Researcher: The target is the uncharacterized 8.1 kDa protein in the rIIA-Gp60 intergenic region of phage T4: MKSYKVNLELFDKAVHREYRIIQRFFDMGEAEEFKTRFKDIRDKIQSDTATKDELLEVAEVIKRNMN

The starting nanobody, numbered sequentially along its chain, is: QVQLVESGGGLVQPGGSLRLSCAASGFSFEEDIGILMGWFRQAPGQGLEAVAAITVLTGNAYYADSVKGRFTISRDNSKNTLYLQMNSLRAEDTAVYYCAALTGGGGNNEYGFDYWGQGTLVTVSS

The two are predicted to dock like this:
Amino acid sequence: MKSYKVNLELFDKAVHREYRIIQRFFDMGEAEEFKTRFKDIRDKIQSDTATKDELLEVAEVIKRNMN
Amino acid sequence: QVQLVESGGGLVQPGGSLRLSCAASGFSFEEDIGILMGWFRQAPGQGLEAVAAITVLTGNAYYADSVKGRFTISRDNSKNTLYLQMNSLRAEDTAVYYCAALTGGGGNNEYGFDYWGQGTLVTVSS
């Protein structure tokens, strides 16, 4: 999957929104693990090395956080 | 229309186990992407507390500190059903337990889940 197919602005907004949900409802440790995982995925998007499963996770987090 | 129906609540002694189920309709665990399902609870006179959540397709789970090691969230995508296995129950686990879904399509932007069940009562008492 090519990096030009990922809207990084939407991705960053979605990740931030979900980070706040996890932080508010669960704990800071869970929130930091989530943040680290999606930061790693973001780096792979920028280097065009993200896997199909990682890109599916991106699509999922964007979809559930669009509203 | 989305419906979430909890079952499995009841009276149990401290140290016991219960398994809660949440049957979902109006969306598909197998066919839809972007679904986060969760369990919340509310004890008498207390606010709503998150218990656990899971990404339905990819299986990533989150737990409140108070239940880690005792509760397990899971789902069976072929049955469109979410589960909460509760072990080593304590009196402080007494609450109404709610199933909830975050789908991105339903609703209100109150920093919460879009759809909610009606709840199932769990009482832990001697």
């Amino acid at each position: 999957m090519k990096s030009y197919k990922v809207n990084l602005e939407l991705f960053d907004k979605a990740v931030h929104r979900e980070y706040r949900i996890i932080q508010r409802f669960f704990d800071m440790g869970e929130a930091e693990e989530f943040k680290t995982r999606f930061k790693d995925i973001r780096d792979k998007i920028q280097s065009d090395t993200a896997t199909k499963d990682e890109l599916l996770e991106v699509a999922e987090v964007i979809k559930r956080n669009m509203n | 229309q989305v419906q979430l129906v909890e079952s499995g609540g009841g009276l149990v002694q401290p140290g016991g186990s219960l398994r809660l189920s949440c049957a979902a309709s109006g969306f598909s665990f197998e066919e839809d992407i972007g679904i986060l399902m969760g369990w919340f609870r509310q004890a008498p006179g207390q606010g709503l507390e998150a218990v656990a959540a899971i990404t339905v397709l990819t299986g990533n789970a989150y737990y409140a500190d108070s239940v880690k090691g005792r509760f397990t969230i899971s789902r069976d995508n072929s049955k469109n059903t979410l589960y909460l296995q509760m072990n080593s129950l304590r009196a402080e686990d007494t609450a109404v337990y709610y199933c909830a879904a975050l789908t991105g399509g339903g609703g209100n932007n109150e920093y919460g889940f879009d759809y909610w069940g009606q709840g199932t009562l769990v009482t832990v008492s001697s």

Modeller: All structures and outcomes here are computed predictions, without experimental confirmation.

Researcher: What happens to binding with the binder substitutions Leu57 to Tyr and Asn60 to Asp, in CDR2?

Modeller: It is predicted to weaken. Originally, Leu57 rests against target Leu56 and Glu60, while Asn60 grazes target Arg37 and Glu57. The candidate has no reliable pose, so the cause is unclear.

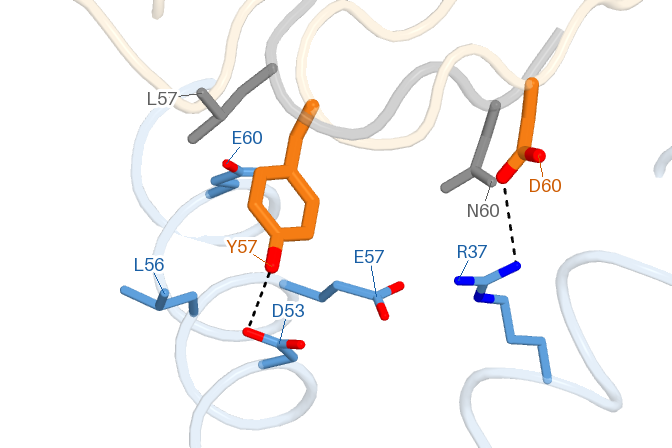
Leu57 to Tyr and Asn60 to Asp, with old side chains gray, new ones orange, and target residues including Arg37, Leu56 and Glu57 blue. These views use one predicted model apiece and draw its polar contacts as dashes; the text follows the consensus of the predictions, so the two can differ.

Researcher: Is Ile33 to Arg, in CDR1, harmful or helpful to the complex?

Modeller: Harmful, by prediction. Ile33 lies against target Ala59 and Glu60, and with arginine the binder cannot be placed confidently. A long, charged side chain may suit this helix surface less than a compact hydrophobic one.

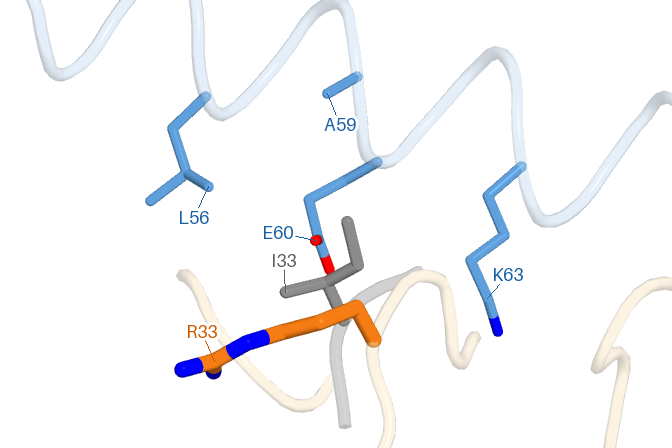
Ile33 to Arg, with target Leu56, Ala59, Glu60 and Lys63.

Researcher: Up, down, or flat: binding after Asn60 to Glu and Ala61 to Asn, in CDR2?

Modeller: Flat, as modelled, so the parent sequence stays. The new glutamate forms a salt bridge with target Arg37 but sits near target Glu57, so attraction and repulsion may cancel. Binder position 61 loses its faint contact with target Glu30.

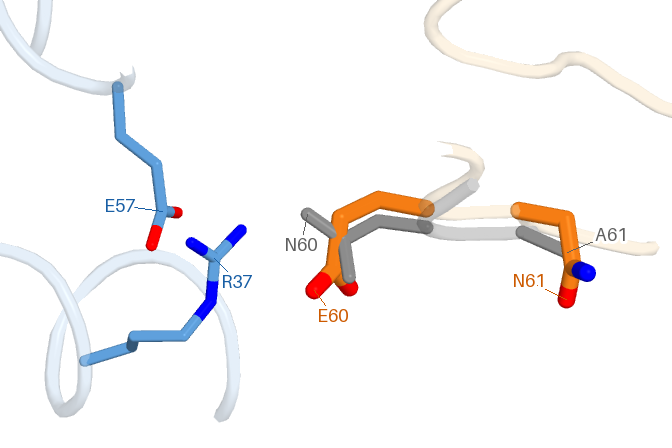
Asn60 to Glu and Ala61 to Asn, with target Arg37 and Glu57.

Researcher: What happens if we go with Leu57 to Ser and Asn60 to Phe?

Modeller: Predicted binding gets weaker. Ser57 hydrogen-bonds to target Glu60 and Phe60 leans on target Arg37, but leucine's packing disappears, and binder Ile33 loses target Ala59 and Glu60. The lost packing may outweigh the gains.

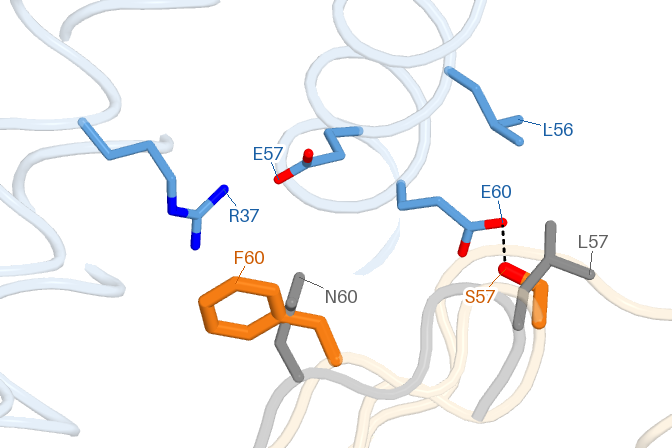
Leu57 to Ser and Asn60 to Phe, with target Arg37, Leu56, Glu57 and Glu60.

Researcher: Are Gly34 to Trp in CDR1 and Tyr62 to Asn in CDR2 harmful or helpful?

Modeller: Very harmful in the prediction, with no dependable pose. In the parent sequence, Gly34's backbone hydrogen-bonds to target Glu60, and Tyr62 covers target Ile22, Phe26 and Glu30. Crowding at the glycine, loss of the ring, or both could be responsible.

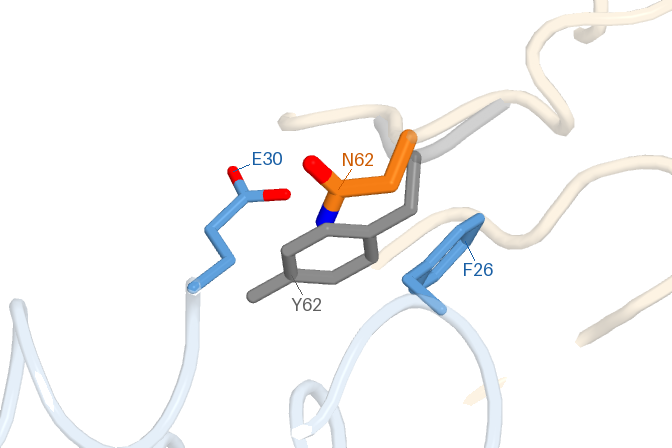
Tyr62 to Asn, with the old binder laid onto the new pose and target Phe26 and Glu30.

Researcher: Up, down, or flat after Leu102 to Phe, in CDR3?

Modeller: Predicted binding goes up, and this becomes the parent sequence. Leucine meets only target Arg64, whereas phenylalanine also reaches target Ile21. The larger ring probably spans the gap between that hydrophobic residue and arginine's carbon chain. Binder Leu36 also gains contact with Arg64.

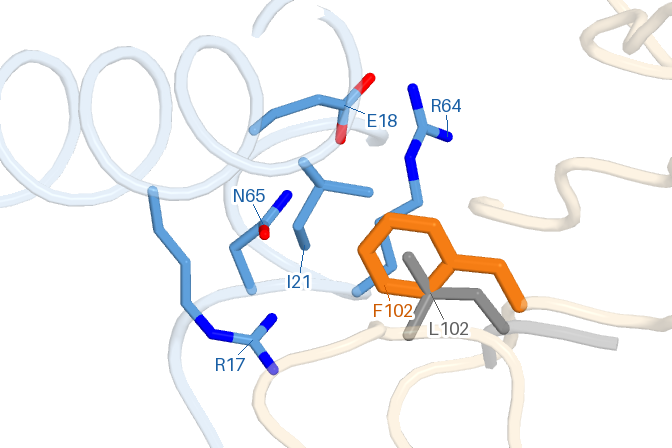
Leu102 to Phe, with target Glu18, Ile21 and Arg64.

Researcher: What happens with Thr58 to Leu in CDR2 and Tyr111 to Glu in CDR3?

Modeller: Computed binding is roughly unchanged, so neither is kept. Leu58 adds target Asp53 to threonine's contacts with Leu56 and Glu57, while Glu111 gives up tyrosine's packing against target Arg24 and Phe25. A gain may be offsetting a loss.

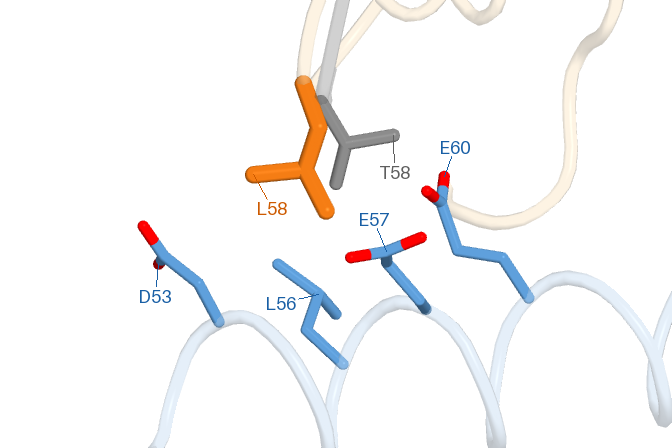
Thr58 to Leu, with target Asp53, Leu56 and Glu57.

Researcher: Is Thr58 to Leu harmful or helpful alongside Leu57 to Arg?

Modeller: Helpful, as predicted, and both enter the parent sequence. Leu58 again reaches target Asp53, and Arg57 lies against target Glu60 as leucine did. Broader packing and a positive charge plausibly suit this acidic stretch, though neither substitution is tested alone.

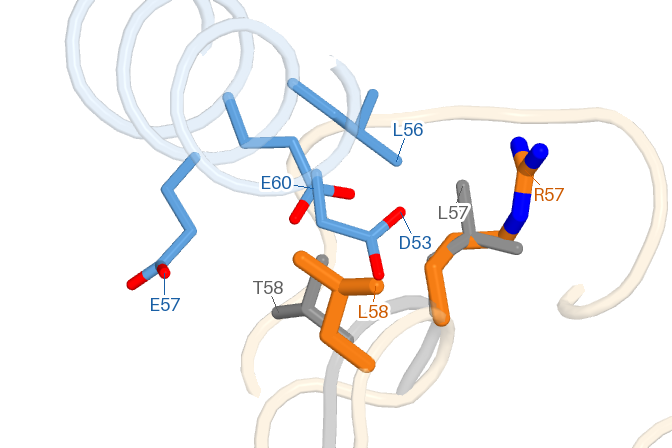
Thr58 to Leu and Leu57 to Arg, with target Asp53, Leu56, Glu57 and Glu60.

Researcher: Up, down, or flat after Ala61 to His and Tyr111 to Trp?

Modeller: Up, by prediction, and both carry forward. His61 only brushes target Glu30, like alanine, and Trp111 keeps tyrosine's partners, target Arg24 and Phe25. The broader ring may cover them better, and binder Ile33 gains target Leu56, but the contacts do not settle which substitution helps.

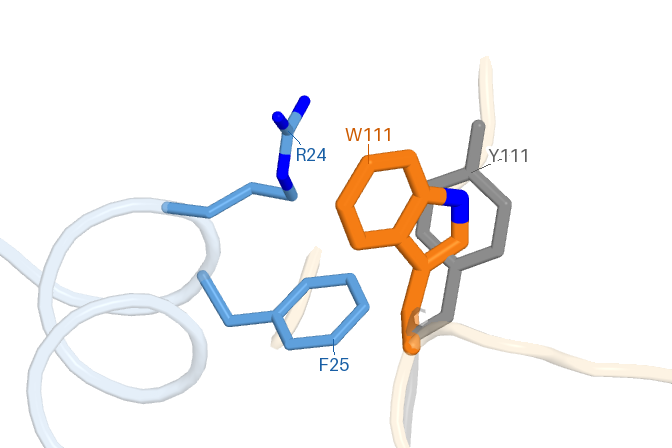
Tyr111 to Trp, with target Arg24 and Phe25.

Researcher: What happens with Phe102 to Asn and Trp111 to Arg?

Modeller: Binding is expected to weaken. Phe102 sits against target Glu18, Ile21 and Arg64, while Asn102 merely skims Arg64. Arg111 holds neither of tryptophan's partners. New hydrogen bonds elsewhere in CDR3 apparently fail to replace the aromatic packing.

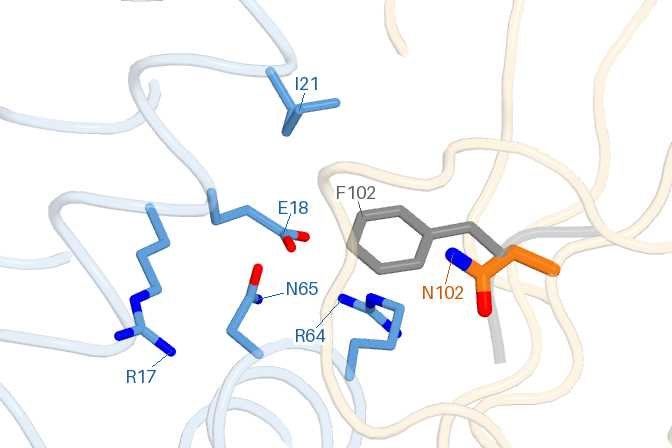
Phe102 to Asn, with target Glu18, Ile21 and Arg64.

Researcher: Are Leu58 to Thr and Phe102 to Arg harmful or helpful?

Modeller: Neither; the prediction is roughly neutral, and the parent sequence stands. Thr58 trades target Asp53 for a hydrogen bond to target Glu60. Arg102 loses target Glu18 and Ile21 but stays against Arg64 despite their like charges, hydrogen-bonding to its backbone and to target Asn65. These bonds may compensate for the lost packing.

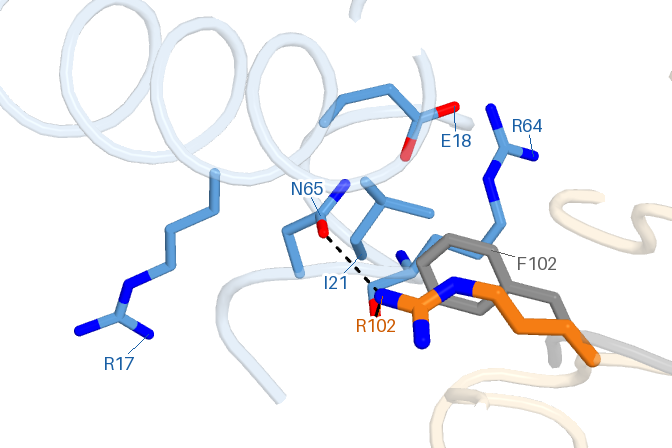
Phe102 to Arg, with target Ile21, Arg64 and Asn65.

Researcher: Up, down, or flat after Tyr62 to Ala and, in CDR3, Gly105 to Thr?

Modeller: Sharply down, as modelled. Tyr62 contacts target Ile22, Phe26, Glu30 and Phe34 and hydrogen-bonds to Arg37, while alanine retains only Phe26 and Glu30. Binder position 105 has no lasting contact either way, so the missing tyrosine is the likelier cause, although replacing glycine could alter the loop.

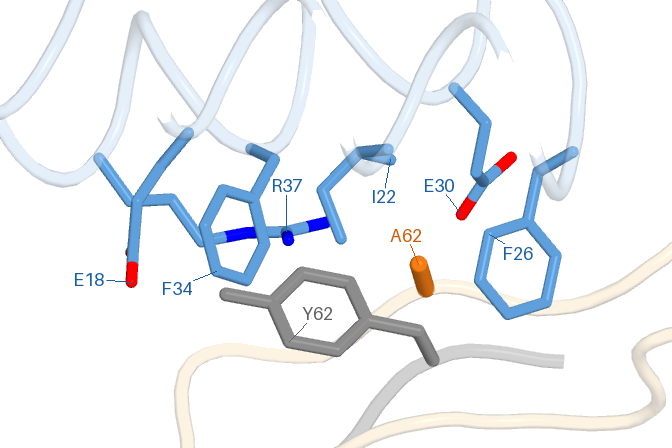
Tyr62 to Ala, with target Ile22, Phe26, Glu30, Phe34 and Arg37.

Researcher: What happens with Ile33 to Tyr and Phe102 to Trp?

Modeller: Predicted binding gets far weaker. Ile33 nestles among target Leu56, Ala59, Glu60 and Lys63, and Phe102 among target Glu18, Ile21 and Arg64. Either site may lack room for more bulk, but the new pose is too uncertain to tell.

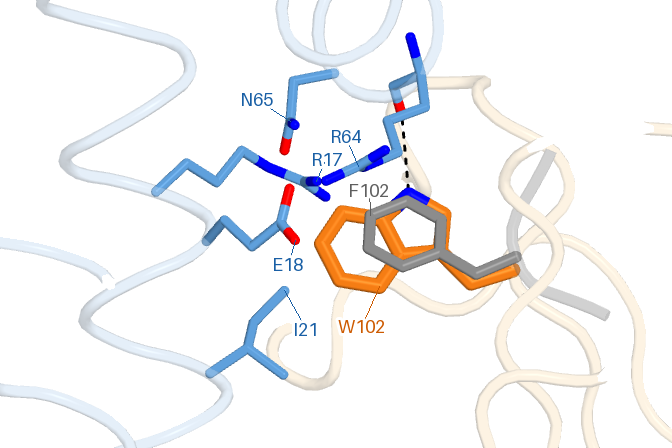
Phe102 to Trp, with target Glu18, Ile21 and Arg64.

Researcher: Are Leu36 to Lys in CDR1 and Gly112 to Trp in CDR3 harmful or helpful?

Modeller: Strongly harmful, by prediction. Leu36 touches target Arg64, and Gly112 just reaches target Arg17 and Ile21. Lysine might repel Arg64, or tryptophan might crowd the loop, but no trustworthy pose emerges to show either.

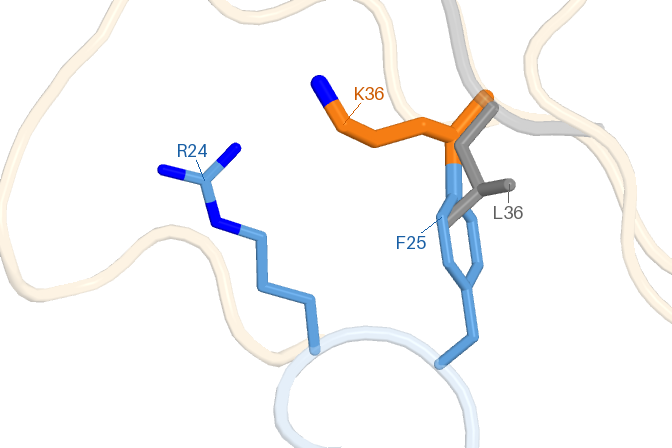
Leu36 to Lys, with the old binder laid onto the new pose and target Arg24 and Phe25.

Researcher: Up, down, or flat after Asn60 to Asp alone?

Modeller: Computed binding goes down. Asn60 rests on target Arg37 and hydrogen-bonds to target Glu57. Aspartate gains a salt bridge to Arg37 but replaces a hydrogen-bond donor with a negative charge beside Glu57, which seems to cost more than the bridge returns.

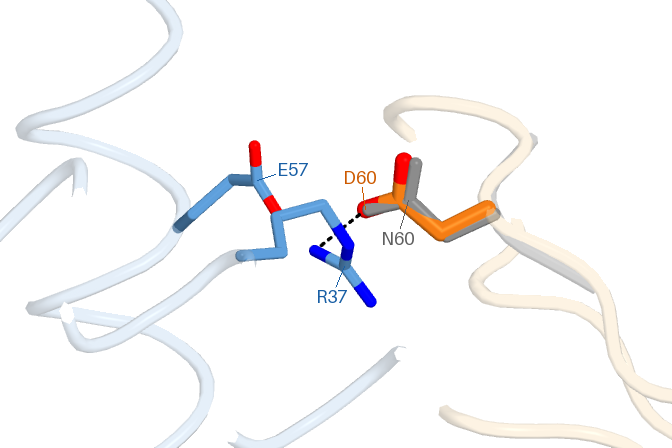
Asn60 to Asp, with target Arg37 and Glu57.

Researcher: Which candidate is best overall?

Modeller: The one carrying Leu57 to Arg, Thr58 to Leu, Ala61 to His, Leu102 to Phe and Tyr111 to Trp. It has a confidently modelled interface and is predicted to bind far better than the start: QVQLVESGGGLVQPGGSLRLSCAASGFSFEEDIGILMGWFRQAPGQGLEAVAAITVRLGNHYYADSVKGRFTISRDNSKNTLYLQMNSLRAEDTAVYYCAAFTGGGGNNEWGFDYWGQGTLVTVSS

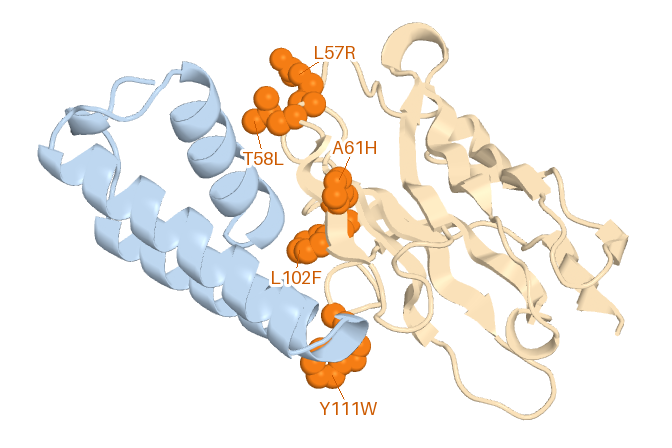
The final complex, with the target pale blue, the binder pale orange and side chains that differ from the start as orange spheres.

Researcher: What does this target want from a binder?

Modeller: The predictions favor aromatic rings over its hydrophobic patches: binder Tyr62 on target Ile22, Phe26 and Phe34, Phe102 between target Ile21 and Arg64, and Trp111 on target Arg24 and Phe25. Binder Phe40, Ala50, Ala53 and Phe113 complete the cover over Phe25 and Phe26. Arginine may be a workable alternative at 102.

Along the target's stretch from Asp53 to Arg64, they favor aliphatic side chains at binder positions 33, 36 and 58, arginine at 57, glycine at 34 for its backbone hydrogen bond, and a neutral donor, asparagine, at 60.

They argue against arginine at 33 and aspartate at 60. Less certainly, because those substitutions come in pairs, they also disfavor shrinking 62, a short polar residue at 102, lysine at 36, and extra bulk at 33, 34, 112 or beyond phenylalanine at 102.